# Nanobody loop swaps against APE_1087b

The target was the archaeal DNA-binding protein APE_1087b.

Target sequence: MSYEYDDELEEIRRRKMLELQRRLEEERRREEEQARLRAQKDAILRRLLTSKARERLANLRLVRPEIAEAAENAVIQLVQTGRITPPVDDDTLVQILLELDRSTRRDFEIRIKRK

Starting nanobody, numbered sequentially along the chain: QVQLQESGGGLVQAGGSLRLSCAASGSSASDNSYGWYRQAPGKEREFVAGISNSGFPIYADSVKGRFTISRDNAKNTVYLQMNSLKPEDTAVYYCAVFPWRGDPRTGRLRLEYDYWGQGTQVTVSS

Folding the sequences together gives this model.
């Protein structure tokens, strides 16, 4: 009886250790994939934005990452659809950022009213 | 249609302060984003500061820490507080409604405005 109980506890510990190792490896793989995707996006943006505009986006990522990502995606889409011609300067980026903030506020107010 | 009227420019010594005002009127005035631009003689017009309808500010690097943009939605007025002024700040300052309209995330932006106020002269003497 005592030995069976100890064997069950040891099996539980082993399964928990394997689960932890699996979770750590999954998290490492996820981090590597995100770093790779970030590097690919940065390479694209380097060709689309002036150095000053890229610096603004880098600083914005530190404080408002959601808006910074939206602006990056918007720049790529606007260039791909031919709406703007690269390189996108800092002045144009500022206008995009302010319009994104304006649009986001309107969506937030609408969602609150519908509650 | 938004109408813009600037005021508050003038002559000031280096290190001094000025407060520019931009009164906005018309439908949707409180919903718009606004900006300040400046143009010195012989130079291209450059961005100074902008503010969204929620009060989110953006600054040019050359004025960050010295200038503060704000807005009073009850008066539909945008302000530019300019402190620690330098001779390099000498320019005509323009208020503008930002020209992009739509949703940047979907690529449905369009250039609707090329719309500025008349400008106000700021001169900073040494």
């Amino acid at each position: 009886m005592s030995y069976e109980y100890d064997d069950e506890l040891e099996e539980i510990r082993r399964r928990k250790m394997l689960e932890l190792q699996r979770r750590l490896e999954e998290e490492r793989r996820r981090e590597e994939e995100q770093a790779r995707l970030r590097a690919q996006k940065d390479a694209i943006l380097r060709r689309l934005l002036t150095s000053k505009a890229r610096e603004r986006l880098a600083n914005l990522r530190l404080v408002r990452p959601e808006i910074a990502e939206a602006a990056e995606n918007a720049v790529i889409q606007l260039v791909q659809t031919g709406r703007i011609t690269p390189p996108v300067d800092d002045d144009t980026l500022v206008q995009i950022l302010l319009e994104l903030d304006r649009s986001t506020r309107r969506d937030f107010e609408i969602r609150i009213k519908r509650k | 249609q938004v109408q813009l009227q600037e005021s508050g420019g003038g002559l000031v010594q280096a290190g001094g302060s000025l407060r520019l005002s931009c009164a906005a009127s018309g439908s949707s005035a409180s919903d718009n984003s606004y900006g300040w631009y400046r143009q010195a003689p012989g130079k291209e017009r450059e961005f100074v500061a902008g503010i969204s309808n929620s009060g989110f500010p953006i600054y040019a690097d050359s004025v960050k820490g010295r200038f503060t943009i704000s807005r009073d939605n009850a008066k539909n007025t945008v302000y530019l507080q300019m402190n620690s002024l330098k001779p390099e700040d000498t320019a005509v300052y323009y208020c503008a409604v930002f020209p992009w309209r739509g949703d940047p995330r979907t690529g449905r932006l369009r250039l609707e405005y090329d719309y500025w106020g008349q400008g106000t002269q700021v001169t900073v003497s040494s």

All structures and effects on binding were computational judgments drawn from a predicted interface, not measurements.

## Positions across the three CDRs

The first trial combined the binder swaps S33T in CDR1 and G50A in CDR2, and weaker binding was computed. Each added a methyl group, but neither the starting design nor the variant could be placed reliably on the target, so no contact explained the loss. The starting design remained the baseline, the best design so far.

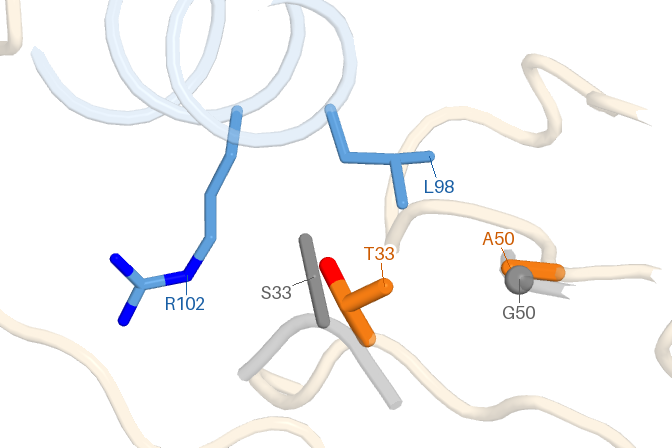
S33T and G50A with the target's Leu98 and Arg102, showing old side chains in gray, new ones in orange and target residues in blue. Only one of the repeated predictions is pictured each time, with dashes for its possible hydrogen bonds; the discussion ignores those that don't recur across predictions.

In the second trial, D31E in CDR1 and S52N in CDR2 were a predicted step backward. One swap lengthened an acid and the other exchanged a hydroxyl for an amide, and the binder's placement stayed uncertain.

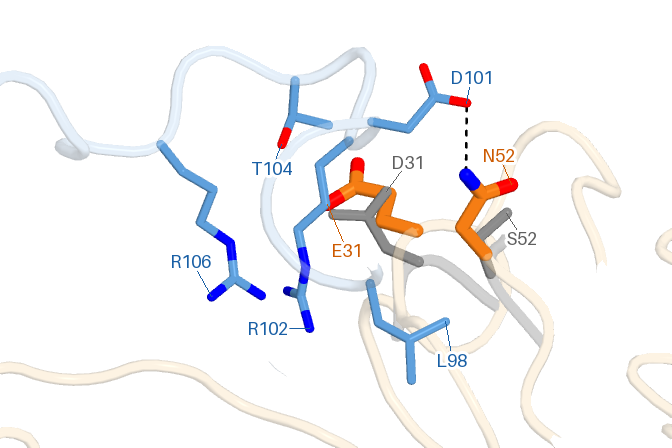
S52N and D31E with the target's Leu98, Asp101 and Arg102.

The third trial, S54D in CDR2 with L109I in CDR3, had lower predicted affinity than the baseline. It added a negative charge and moved a hydrophobic branch closer to the backbone, with no dependable complex to show which mattered.

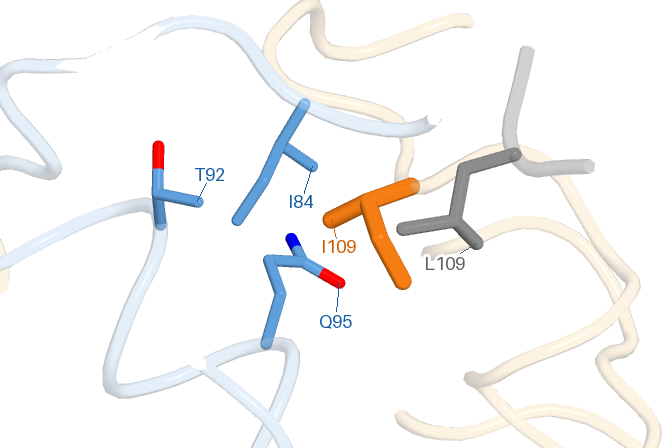
L109I with the target's Ile84, Thr92 and Gln95, the old binder superimposed on the new pose.

When S54T and I58V entered CDR2 in the fourth trial, modelled binding declined. Both swaps were conservative, adding a carbon at position 54 and removing one at 58, and the interface remained unresolved.

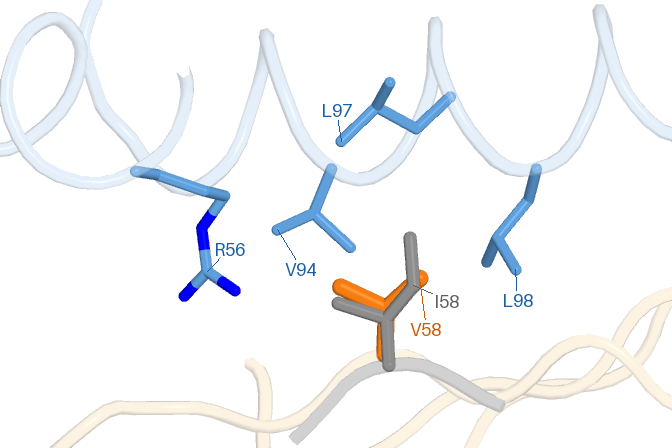
I58V with the target's Arg56, Val94, Leu97 and Leu98.

The fifth trial, D31G in CDR1 with F98V in CDR3, was predicted to perform worse than the baseline. Removing an acid and trading an aromatic ring for a small aliphatic group yielded no credible binding mode.

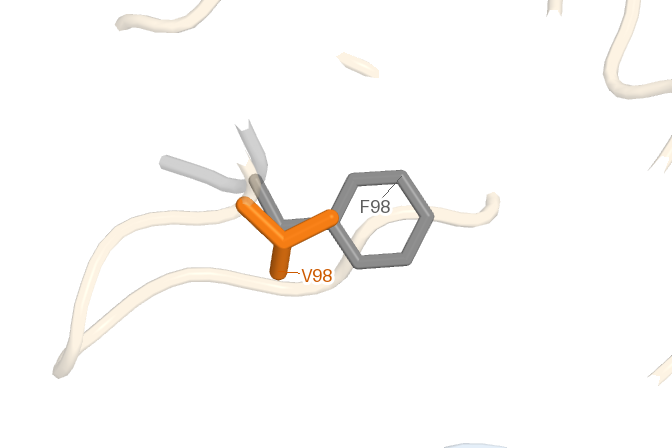
F98V with the old binder superimposed on the new pose and no target residue near enough to draw.

## The middle of CDR3 and the neighboring loops

For Y59P in CDR2 and G102I in CDR3, the sixth trial, weaker binding was computed. Proline removes a backbone hydrogen-bond donor and isoleucine is far less flexible than glycine. Either might have strained its loop, although no trustworthy contacts were available to check this.

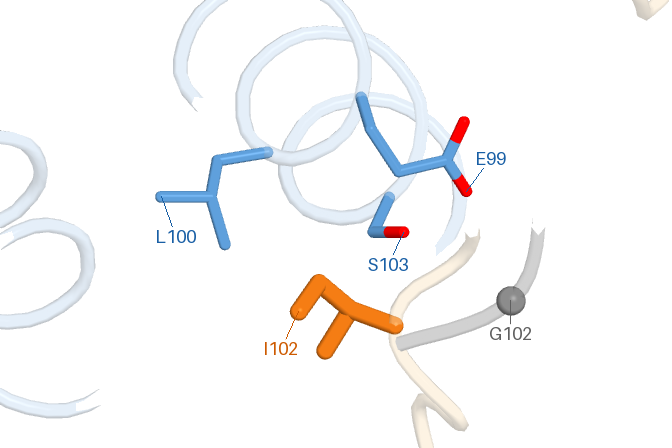
G102I with the target's Glu99, Leu100 and Ser103.

In the seventh trial, N53S in CDR2 and R105S in CDR3 were neither a predicted gain nor a loss. Replacing an amide and a long cation with serines left the binder's orientation undefined, and the swaps were not kept.

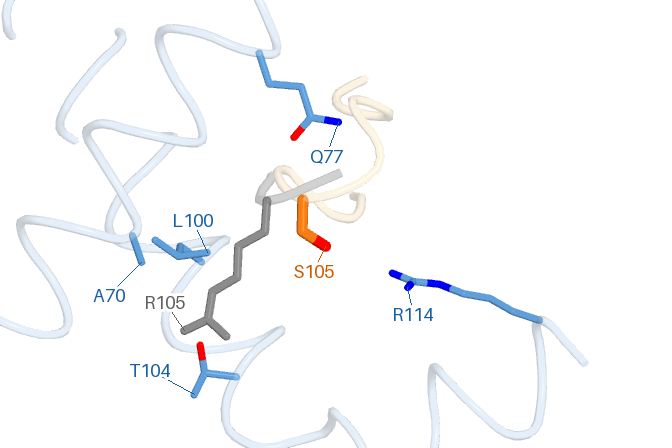
R105S with the target's Gln77, Leu100 and Thr104.

The eighth trial, G50L and F56L in CDR2, gave lower predicted affinity. It put bulk where there had been no side chain and removed an aromatic ring, but the complex was too uncertain to reveal a cause.

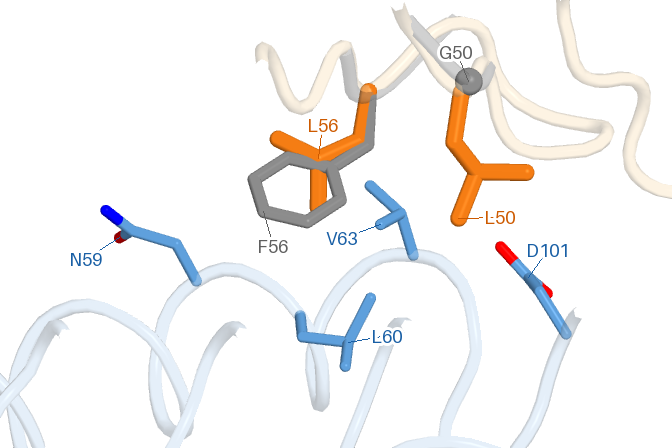
F56L and G50L with the target's Leu60, Val63 and Asp101, the old binder superimposed on the new pose.

With Y34F in CDR1 and G102W in CDR3, the ninth trial, modelled binding declined, again without a settled interface. Both bulky replacements of the binder's Gly102 had now accompanied losses, which suggested a need for a small or flexible residue, although neither was tested alone.

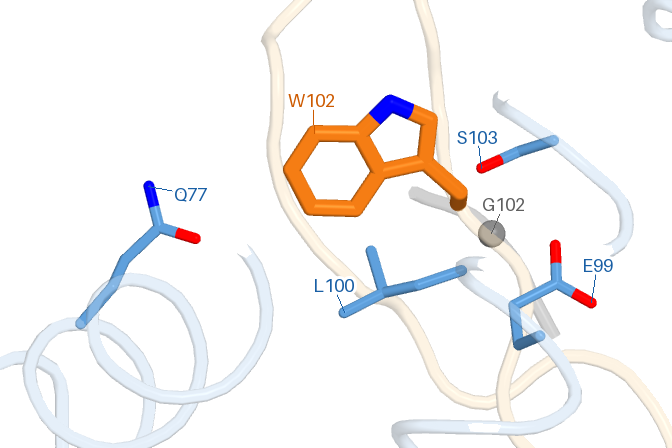
G102W with the target's Gln77, Glu99, Leu100 and Ser103.

The tenth trial, S52D in CDR2 with R105Y in CDR3, was predicted to perform worse than the baseline, which was still the starting design. Both swaps made the binder more negative, but no reliable contacts tied the loss to charge.

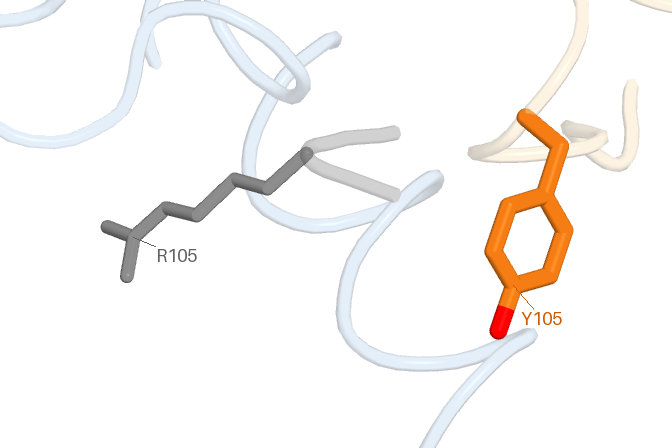
R105Y with the old binder superimposed on the new pose and no target residue within drawing range.

For I58L in CDR2 and P104I in CDR3, the eleventh trial, tighter binding was computed. The binder now had a defined position on the target. Its Leu58 lay against the target's Val94, Leu97 and Leu98, a hydrophobic patch on one helical face, while its Ile104 rested on the target's Leu100, Ser103 and Thr104.

Leucine may have fitted that patch better than the beta-branched isoleucine, and replacing proline may have freed CDR3 while adding nonpolar surface. The two contributions could not be separated, and both swaps entered the baseline.

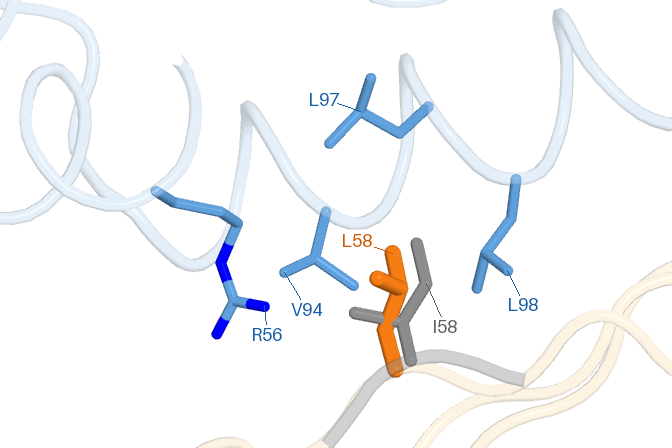
I58L with the target's Arg56, Val94, Leu97 and Leu98.

## The target helix from Gln95 to Arg102

In the twelfth trial, S33I in CDR1 and F98K in CDR3 were a predicted improvement. The binder's Ser33 had only grazed the target's Leu98 and Arg102, whereas Ile33 packed against both and against Glu99. The binder's Phe98 had leaned on the target's Gln95 and Leu98. Lys98 instead formed a hydrogen bond to Gln95, a salt bridge with Glu99 and a backbone hydrogen bond with Arg102.

The pair plausibly matched the mixed character of this helix, with isoleucine covering nonpolar surface and lysine meeting the polar groups. The binder also shifted, and its Trp100 lost packing against the target's Gln95 and Glu99, so the change was not purely local. Both swaps were carried forward.

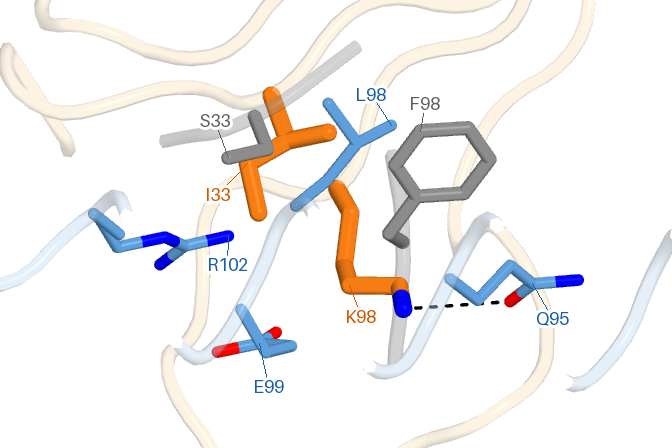
F98K and S33I with the target's Gln95, Leu98, Glu99 and Arg102.

## The interface rim and the hydrophobic patch

The thirteenth trial, T106S and G107E in CDR3, gave far lower predicted affinity and was discarded. Both original residues had merely brushed the target's Arg83, and the variant no longer docked convincingly. Such light contacts did not explain so large a loss. A glutamate might have paired with that arginine, but the loop's shape may have depended on glycine or threonine.

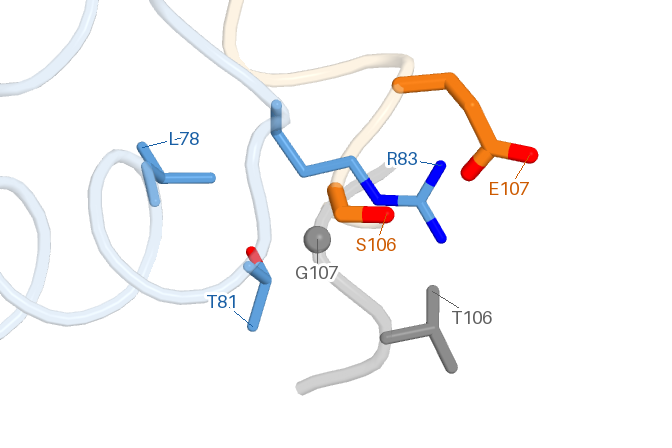
G107E and T106S with the target's Leu78, Thr81 and Arg83, the variant superimposed on the earlier pose.

When D31L in CDR1 and L58K in CDR2 were introduced in the fourteenth trial, modelled binding fell sharply, and the baseline stood. The binder's Asp31 had made a backbone hydrogen bond with the target's Arg102, and its Leu58 had covered the hydrophobic patch. The variant had no reliable placement. Burying a lysine against nonpolar side chains was a likely cost, although losing Asp31 could also have contributed.

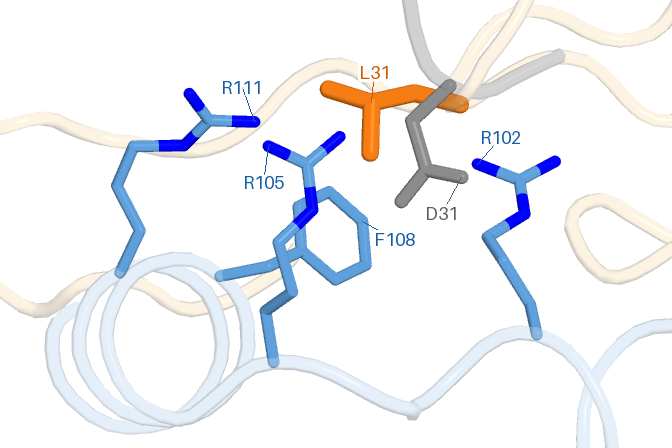
D31L with the target's Arg102, Arg105, Phe108 and Arg111, the variant superimposed on the earlier pose.

The fifteenth trial, L58R in CDR2 with R105S in CDR3, was predicted to perform far worse than the baseline and was not kept. The defined interface again disappeared. The binder's Arg105 had made no persistent contact, and R105S had been part of a neutral pair in the seventh trial, albeit in a different background. Suspicion therefore fell on position 58, where a positive charge had twice accompanied a large loss.

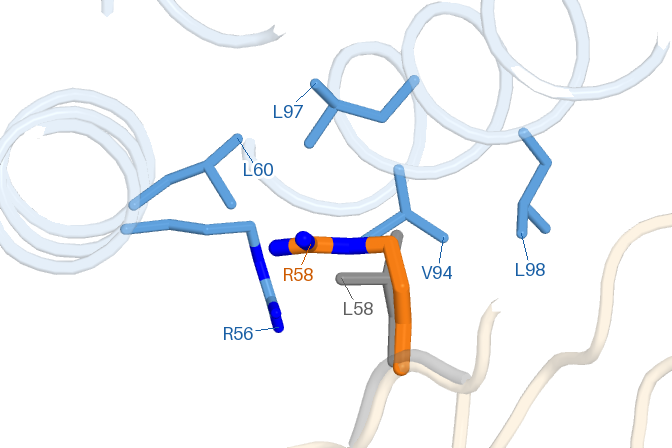
L58R with the target's Arg56, Val94, Leu97 and Leu98, the variant superimposed on the earlier pose.

For S28I in CDR1 and R110H in CDR3, the sixteenth trial, tighter binding was computed, and both swaps were kept. Position 28 made no lasting target contact before or after. The binder's Arg110 had skimmed the target's Gln95 and Glu99, and His110 skimmed only Glu99, so direct contacts did not explain the gain.

Elsewhere, the binder's Tyr37 gained a hydrogen bond to the target's Gln95, its Ser52 gained packing against Leu98, and its Trp100 gained a hydrogen bond to the backbone of Glu99. Its Ile33 no longer packed against the target's Arg102. The benefit may thus have come indirectly, through a small adjustment of the interface.

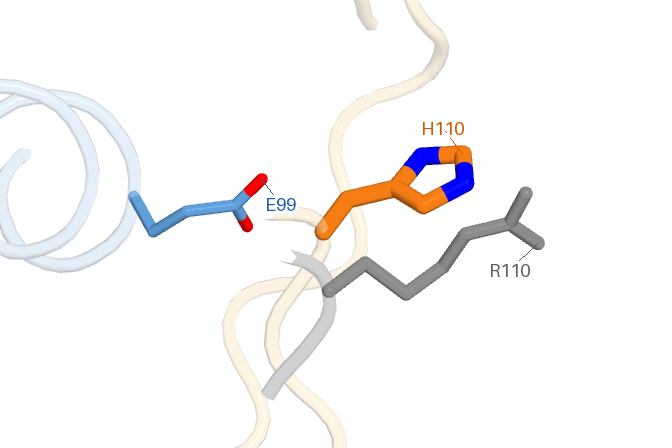
R110H with the target's Glu99.

## The interface as a whole

The best design carried S28I, S33I, I58L, F98K, P104I and R110H. It was predicted to bind far better than the starting nanobody, with moderate confidence in the modelled interface.

Final sequence: QVQLQESGGGLVQAGGSLRLSCAASGSIASDNIYGWYRQAPGKEREFVAGISNSGFPLYADSVKGRFTISRDNAKNTVYLQMNSLKPEDTAVYYCAVKPWRGDIRTGRLHLEYDYWGQGTQVTVSS

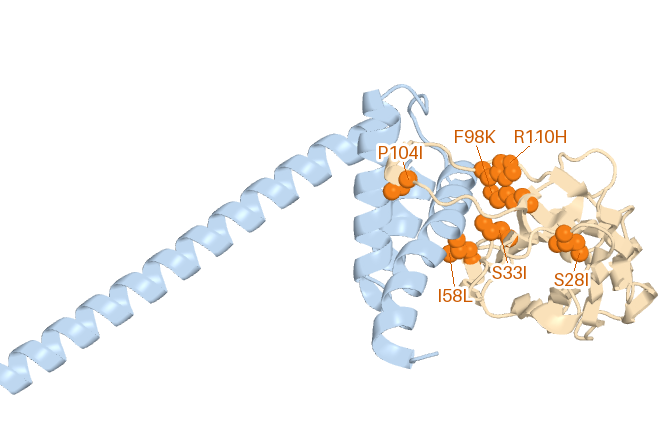
The final complex, with the target in pale blue, the binder in pale orange and side chains that differ from the start as orange spheres.

The predictions favored a binder that covered the target's helical stretch from Thr92 to Arg102. Its nonpolar surface called for hydrophobic binder side chains: Leu58 on Val94, Leu97 and Leu98, framework Phe47 on Val94, Ile33 on Leu98, Ile104 on Leu100, and Leu109 on Ile96. Its polar groups were met by complementary partners. The binder's Lys98 paired with the target's Glu99 and joined Tyr37 and Tyr113 in hydrogen bonding to the target's Gln95, while the small hydroxyl side chains of Ser52 and Ser54 bonded to the target's Asp101. Binder residues Trp100 to Gly102 added hydrogen bonds with Glu99 that involved backbone atoms.

With the caveat that every swap was tested in a pair, the predictions most strongly disfavored a positive charge at binder position 58 and the joint replacement of Thr106 and Gly107. More tentatively, they favored keeping the binder's Asp31, Ser52 and Ser54 and avoiding added bulk at Gly50 and Gly102.